# Fitting a nanobody to an ATP synthase delta/epsilon domain

This site poses a problem of mixed chemistry: a binder must cover exposed backbone and greasy side chains while accommodating the arginines and histidines beside them. The target is an ATP synthase F1 complex delta/epsilon subunit N-terminal domain-containing protein from Candidatus Acetothermia bacterium. Every structure and outcome here is computed, with no experimental measurement behind it.

Target sequence: MFQAVELEIIACDRVVFSAEVESISTRTPEGWLGILPHHAPAAFALGDAPLRIRTAEGERSFRVKNGIVQVSPMKVAILVDEIEEEHAP

Starting nanobody: QVQLVESGGGLVQAGDSLRLSCAASGRTDDIFAMGWFRQAPGKERERVASISVANGYTDYADSVKGRFTISRDNAKRTLYLQMNTLKPEDTAVYYCAAEDYFLEDYWGQGTQVTVSS

Co-folded model of the target and the binder:
Amino acid sequence: MFQAVELEIIACDRVVFSAEVESISTRTPEGWLGILPHHAPAAFALGDAPLRIRTAEGERSFRVKNGIVQVSPMKVAILVDEIEEEHAP
Amino acid sequence: QVQLVESGGGLVQAGDSLRLSCAASGRTDDIFAMGWFRQAPGKERERVASISVANGYTDYADSVKGRFTISRDNAKRTLYLQMNTLKPEDTAVYYCAAEDYFLEDYWGQGTQVTVSS
Repeated sequence: MFQAVELEIIACDRVVFSAEVESISTRTPEGWLGILPHHAPAAFALGDAPLRIRTAEGERSFRVKNGIVQVSPMKVAILVDEIEEEHAP
Repeated sequence: QVQLVESGGGLVQAGDSLRLSCAASGRTDDIFAMGWFRQAPGKERERVASISVANGYTDYADSVKGRFTISRDNAKRTLYLQMNTLKPEDTAVYYCAAEDYFLEDYWGQGTQVTVSS
């Protein structure tokens, strides 16, 4: 739907995911959050939340704990204490 | 499920304007992005314009910047495309699309826009 943006997911000071992504979806304590390319600079706190990523190769789904989503014009960084990849049924 | 129904297409002359509408119904509370795509005969479907439902940011294909405007009426859950200064190369079937927080995509049936020279 949109042009891709670079995403990094960082856990315990290690980059656990790095790719260009078309869509990012997660849930904050205040509700669903969708991040697209050209999203205004912002920061969002995450608790225990799903994290879904669309790339050109398909979708990746994760569950994260205690994180921060940092949105900038060129990159989205998601810093979390814990992350597990969830596989589709 | 989300249903999308386009309207407003037709035959116009170069330089004219048209406004397309897309009515969204069903479980629309989970939609976070909407957009317009088009497909001309023998060509691949291409993105025309997109809008974030949450914050209103828009993005346009270079070929339509300055001529087309995407907008959304949140209360009516209706997406619009204002097409000004239409050219014959804008002739295509125009599709409304939506994406939800579960990364599911929804498409309308399409509406024909034909621009004669």

Residues are numbered sequentially along each chain, without an antibody numbering scheme. All replacements are in the nanobody, and each candidate is built from and compared with the current lead, the best design so far.

## CDR2 and the wider binding face

Consider asparagine 55 to tyrosine, where the asparagine only grazes the target's His39. Does it raise, lower or preserve predicted binding? It raises it, and this candidate becomes the current lead. Tyr55 rests against His39, probably helped by the ring's broader surface. The nanobody's framework residues Phe37 and Arg47 also gain contact with the target's Phe2.

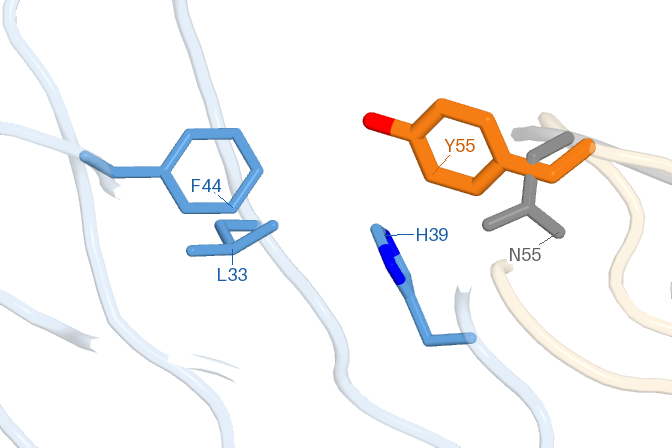
Asparagine 55 to tyrosine near target Leu33, His39 and Phe44, with the old side chain gray, the new one orange and target residues blue. Only one of the repeated predictions is pictured each time, with dashes for its possible hydrogen bonds; a bond that most other predictions lack is treated as absent in the text.

Do phenylalanine 32 to leucine, serine 52 to asparagine and leucine 103 to isoleucine compromise recognition? On the target, the phenylalanine covers Gly34 and Leu36, the serine brushes Leu36, and the leucine lies along Arg52 to Arg54. Yes, predicted recognition suffers badly. No reliable complex emerges, and the blame cannot be divided among the replacements.

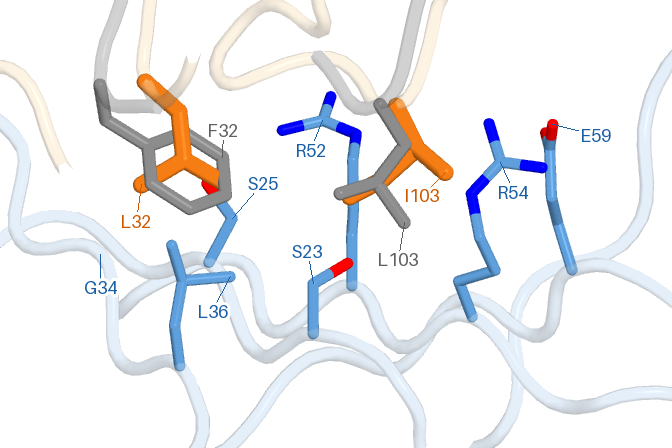
Leucine 103 to isoleucine and phenylalanine 32 to leucine, with target Gly34, Leu36, Arg52 and Arg54.

How does predicted affinity respond to tyrosine 57 to lysine, where the tyrosine spans the target's His38, His39 and Ala40 and hydrogen-bonds to the Ala40 backbone? It falls. Lys57 reaches only His38, suggesting that a flexible, charged chain covers this loop less well than a ring.

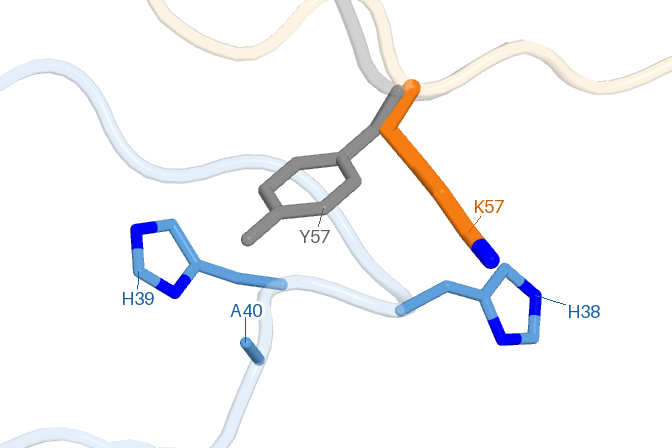
Tyrosine 57 to lysine beside target His38, His39 and Ala40.

Consider phenylalanine 32 to asparagine, tyrosine 55 to phenylalanine and aspartate 105 to lysine. The original residues meet, respectively, the target's Gly34 and Leu36, its His39, and its Met1 and Arg54, the last through a salt bridge. Which way does predicted binding move? Sharply down, with no trustworthy binding arrangement. Lysine may repel Arg54, but that effect is not isolated.

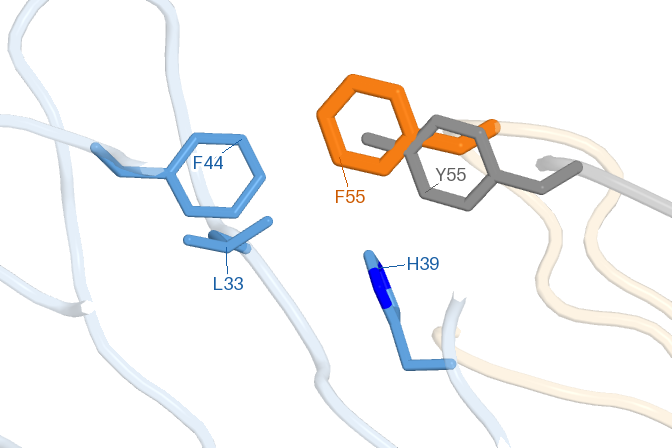
Tyrosine 55 to phenylalanine near target Leu33, His39 and Phe44.

Is recognition compromised by tyrosine 55 to histidine, aspartate 59 to proline and leucine 103 to tyrosine? The old side chains touch the target's His39, hydrogen-bond to its His38, and line its Arg52 strand, respectively. Yes, severely, according to the prediction, which cannot place the nanobody with confidence. Proline cannot reproduce the aspartate's hydrogen bond, though any of the replacements could be responsible.

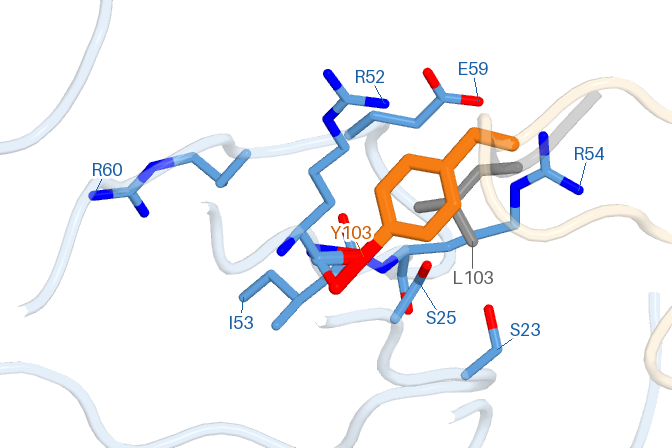
Leucine 103 to tyrosine among target Ser23, Ser25, Arg52, Ile53 and Arg54.

What happens to predicted affinity with phenylalanine 32 to serine, glycine 35 to tryptophan and serine 50 to leucine? The phenylalanine sits on the target's Gly34 and Leu36, while the glycine skims its Phe2 and Ser50 rests against it. Predicted affinity drops. Leu50 still meets Phe2, but Ser32 and Trp35 make no lasting target contact. The nanobody's Ala33 and Phe37 also lose Phe2, perhaps because the added bulk disturbs its seat.

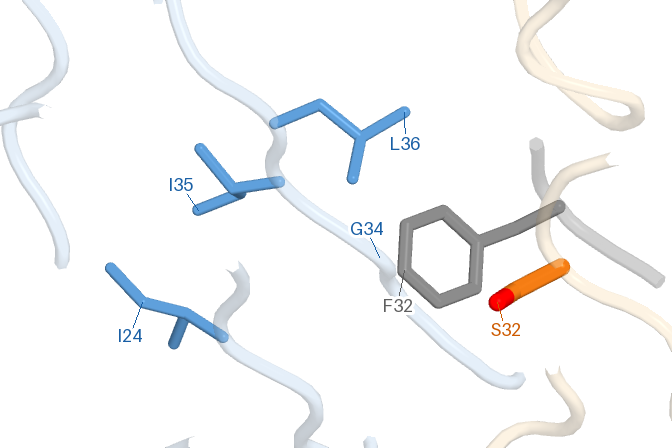
Phenylalanine 32 to serine near target Gly34, Ile35 and Leu36.

Consider serine 52 to threonine, where the serine scarcely reaches the target's Leu36. Is predicted binding raised, lowered or preserved? It is lowered. Thr52 does settle against Leu36, but the nanobody's Arg47 loses target Phe2 and its Tyr55 loses target His39. The branched side chain may buy a local contact by shifting the wider interface.

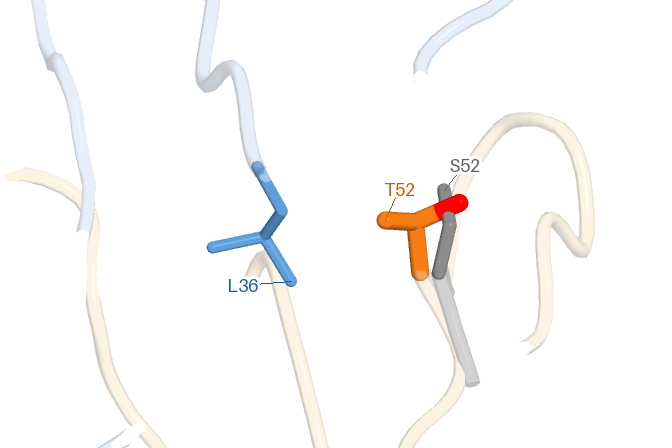
Serine 52 to threonine beside target Leu36.

## CDR3 and the target's strands

Does phenylalanine 102 to leucine, at a position resting on the target's Trp32, compromise recognition? Yes, predicted recognition weakens. Leu102 only brushes target Trp32, Arg52 and Glu59, and the nanobody's Ala97 and Glu99 lose contacts at the target's N-terminus. A flat ring probably suits the tryptophan better than a branched chain.

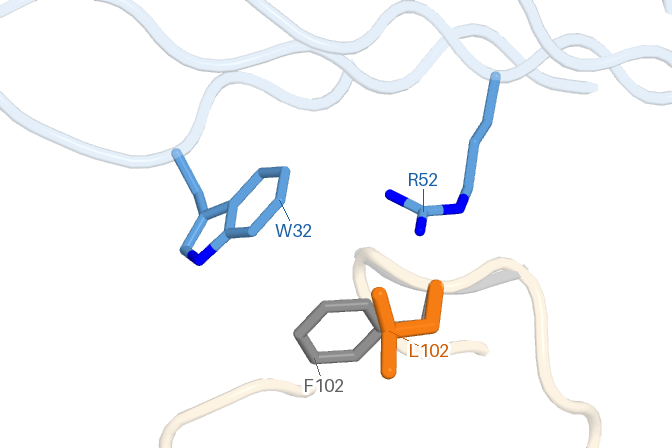
Phenylalanine 102 to leucine near target Trp32 and Arg52.

How does predicted affinity change with phenylalanine 32 to tyrosine, serine 52 to aspartate and leucine 103 to lysine? The first two positions lie by the target's Leu36, and the third along its Arg52 to Arg54. It falls steeply, and no dependable complex forms in the model. Lysine between arginines is a plausible liability, but the replacements cannot be judged separately.

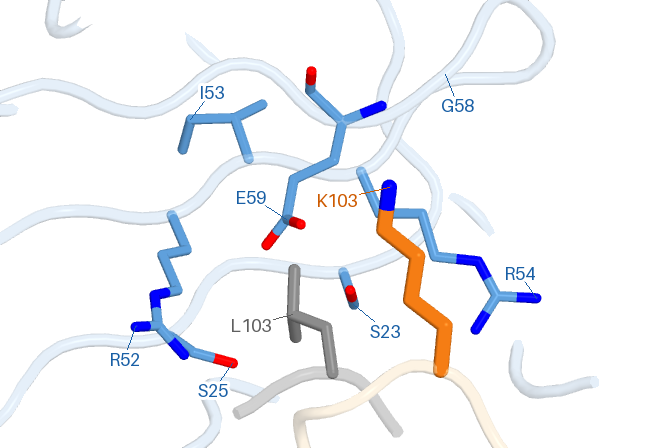
Leucine 103 to lysine near target Arg52, Arg54 and Glu59.

Consider tyrosine 101 to tryptophan, where the tyrosine covers the target's Trp32, Leu33 and Gly34 and makes a backbone hydrogen bond to its Ser25. What becomes of predicted binding? It drops substantially. Trp101 keeps all those contacts, so they do not explain the result. The nanobody's Tyr57 and Glu99 lose hydrogen bonds to the target's backbone, hinting that the larger ring shifts the overall fit.

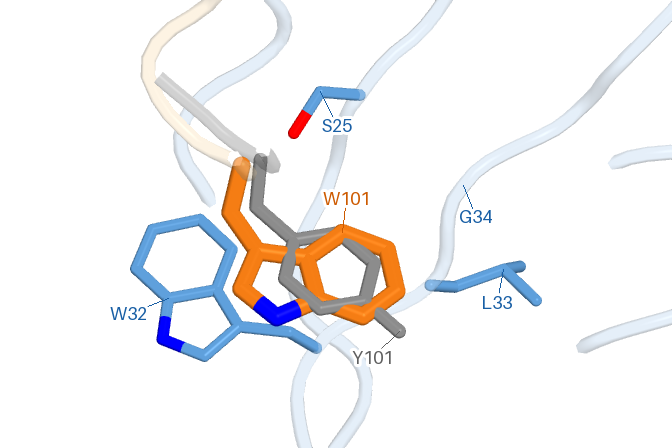
Tyrosine 101 to tryptophan against target Ser25, Trp32, Leu33 and Gly34.

Do serine 52 to aspartate, alanine 54 to valine and aspartate 105 to glutamate compromise recognition? The serine grazes the target's Leu36, the alanine has no consistent partner, and the aspartate touches target Met1 and pairs with target Arg54. No, predicted recognition improves, and all three replacements enter the current lead. Asp52 rests on Leu36, Val54 still has no steady contact, and Glu105 keeps the salt bridge while also lying against Arg54. The nanobody's Leu103 now reaches target Ser25 too. Glutamate's extra length may help, but the credit belongs to the set.

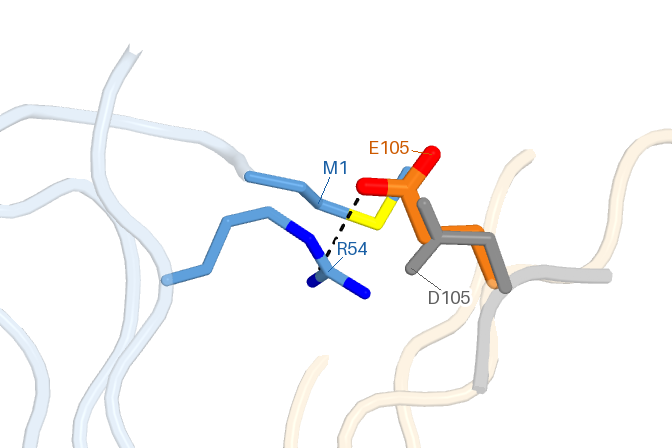
Aspartate 105 to glutamate beside target Met1 and Arg54.

How does predicted affinity respond to leucine 103 to phenylalanine, where the leucine touches the target's Ser23, Ser25 and Arg52 to Arg54, with a backbone hydrogen bond to Arg54? It falls a long way. Phe103 keeps these contacts and adds target Ile24 and Glu59, yet the nanobody's Phe37 and Ala97 lose target Phe2. The ring may be too bulky to fit without displacing other parts of the interface.

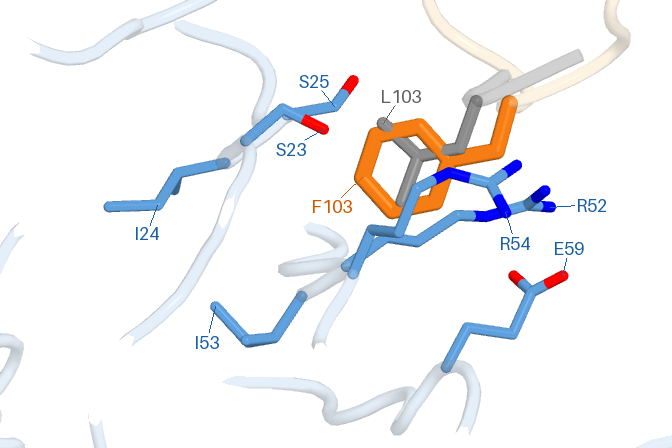
Leucine 103 to phenylalanine among target Ser23, Ile24, Ser25, Arg52 and Arg54.

## The aromatic contacts and the target's N-terminus

Consider phenylalanine 32 to methionine, tyrosine 57 to phenylalanine and phenylalanine 102 to serine. The original rings cover the target's Gly34 and Leu36, His39 and Ala40, and Trp32 and Arg52, respectively. Does predicted binding rise, fall or hold? It falls heavily, leaving no credible docked structure. Lost aromatic surface is a possible cause, though no single position is isolated.

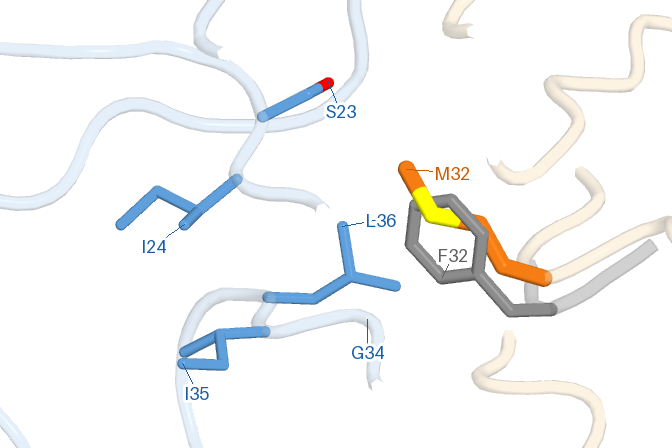
Phenylalanine 32 to methionine near target Gly34, Ile35 and Leu36.

Does glutamate 99 to threonine compromise recognition, where the glutamate hydrogen-bonds to the target's Met1 backbone and Ser23 and forms a salt bridge with its Arg54? Yes, predicted recognition is greatly weakened. Thr99 merely touches target Phe2, and the nanobody's Glu105 ends up near the like-charged target Glu22. Threonine apparently lacks the reach and charge to link those polar groups.

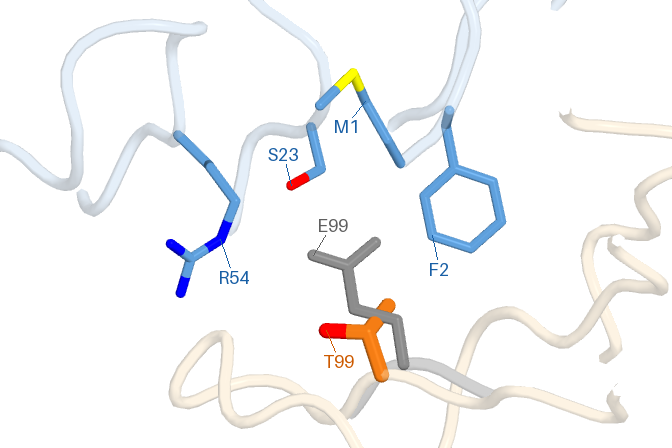
Glutamate 99 to threonine with target Met1, Phe2, Ser23 and Arg54.

What happens to predicted affinity with tyrosine 57 to glycine, where the tyrosine now lies on the target's His39 and Ala40? It declines sharply. Gly57 has no stable contact, and the nanobody's hold on target Phe2 loosens. As with lysine, losing the ring seems to leave this loop poorly covered.

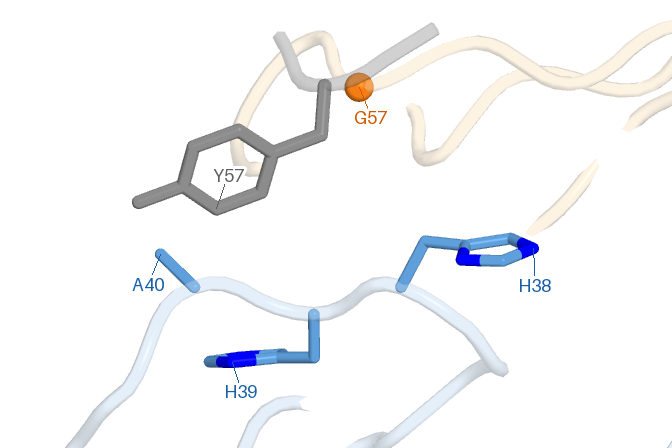
Tyrosine 57 to glycine beside target His38, His39 and Ala40.

Consider aspartate 52 to proline, tyrosine 57 to tryptophan and tyrosine 101 to tryptophan, at positions touching the target's Leu36, its His39 and Ala40, and its Trp32 strand. Is predicted binding raised, lowered or preserved? It is greatly lowered, with no convincing placement on the target. Trp101 is already costly alone, so little can be concluded about the others.

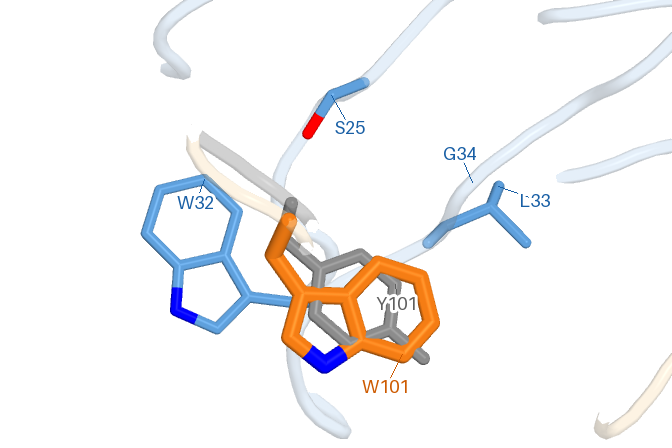
Tyrosine 101 to tryptophan near target Ser25, Trp32, Leu33 and Gly34.

Is recognition compromised by phenylalanine 32 to methionine, tyrosine 57 to phenylalanine and leucine 103 to phenylalanine? The old residues contact the target's Gly34 and Leu36, its His39 and Ala40, and its Ser23 and Arg52 strands. Yes, predicted recognition declines. Met32 keeps only Gly34, Phe57 touches His38 instead, and Phe103 again spreads onto target Ile24 and Glu59. The loss is smaller than with Phe103 alone, which the contacts do not explain.

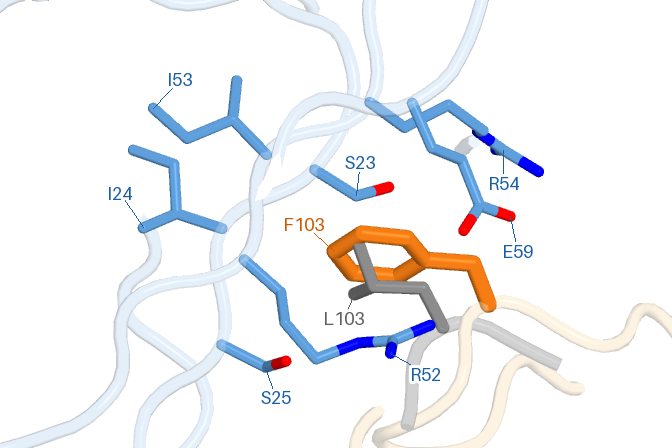
Leucine 103 to phenylalanine with target Ile24, Arg52, Arg54 and Glu59.

## The whole interface

The best design carries serine 52 to aspartate, alanine 54 to valine, asparagine 55 to tyrosine and aspartate 105 to glutamate. Its predicted binding is far better than that of the starting nanobody, with moderate confidence in the modelled interface.

Final nanobody: QVQLVESGGGLVQAGDSLRLSCAASGRTDDIFAMGWFRQAPGKERERVASIDVVYGYTDYADSVKGRFTISRDNAKRTLYLQMNTLKPEDTAVYYCAAEDYFLEEYWGQGTQVTVSS

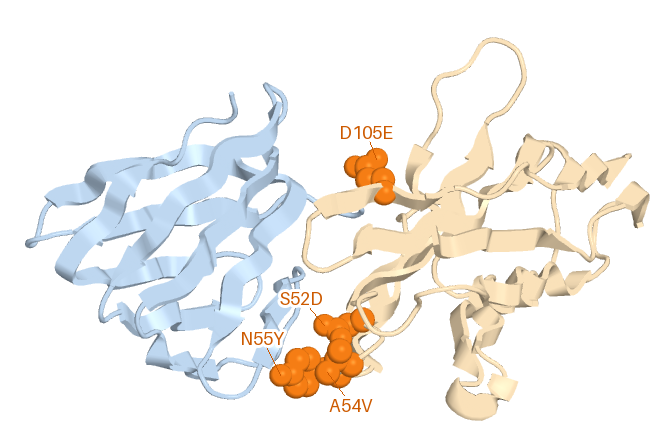
The final complex, with the target pale blue, the nanobody pale orange and side chains that differ from the start as orange spheres.

What does this target want from a binder? The predictions favor acidic side chains facing its Arg54: glutamate at nanobody position 99 and, on less direct evidence, at 105. In CDR3 they also favor Tyr101 and Phe102 around the target's Trp32, and a compact Leu103, with backbone hydrogen bonds from positions 101 and 103 to the target's strands.

In CDR2, they favor Tyr57 on the target's histidine loop and Tyr55 nearby, although the latter's packing on His39 is absent from the final model. The nanobody's Phe32 looks worth keeping over target Gly34 and Leu36, but it is never replaced alone. Its Phe37, Arg47 and Ala97 help enclose the target's Phe2, and several weaker candidates lose part of that grip.

The predictions argue against larger rings at 101 and 103, threonine at 52 or 99, and removing the rings at 57 or 102. They favor a fit that holds the target's N-terminus, strands and histidine loop together over extra contact at any one spot.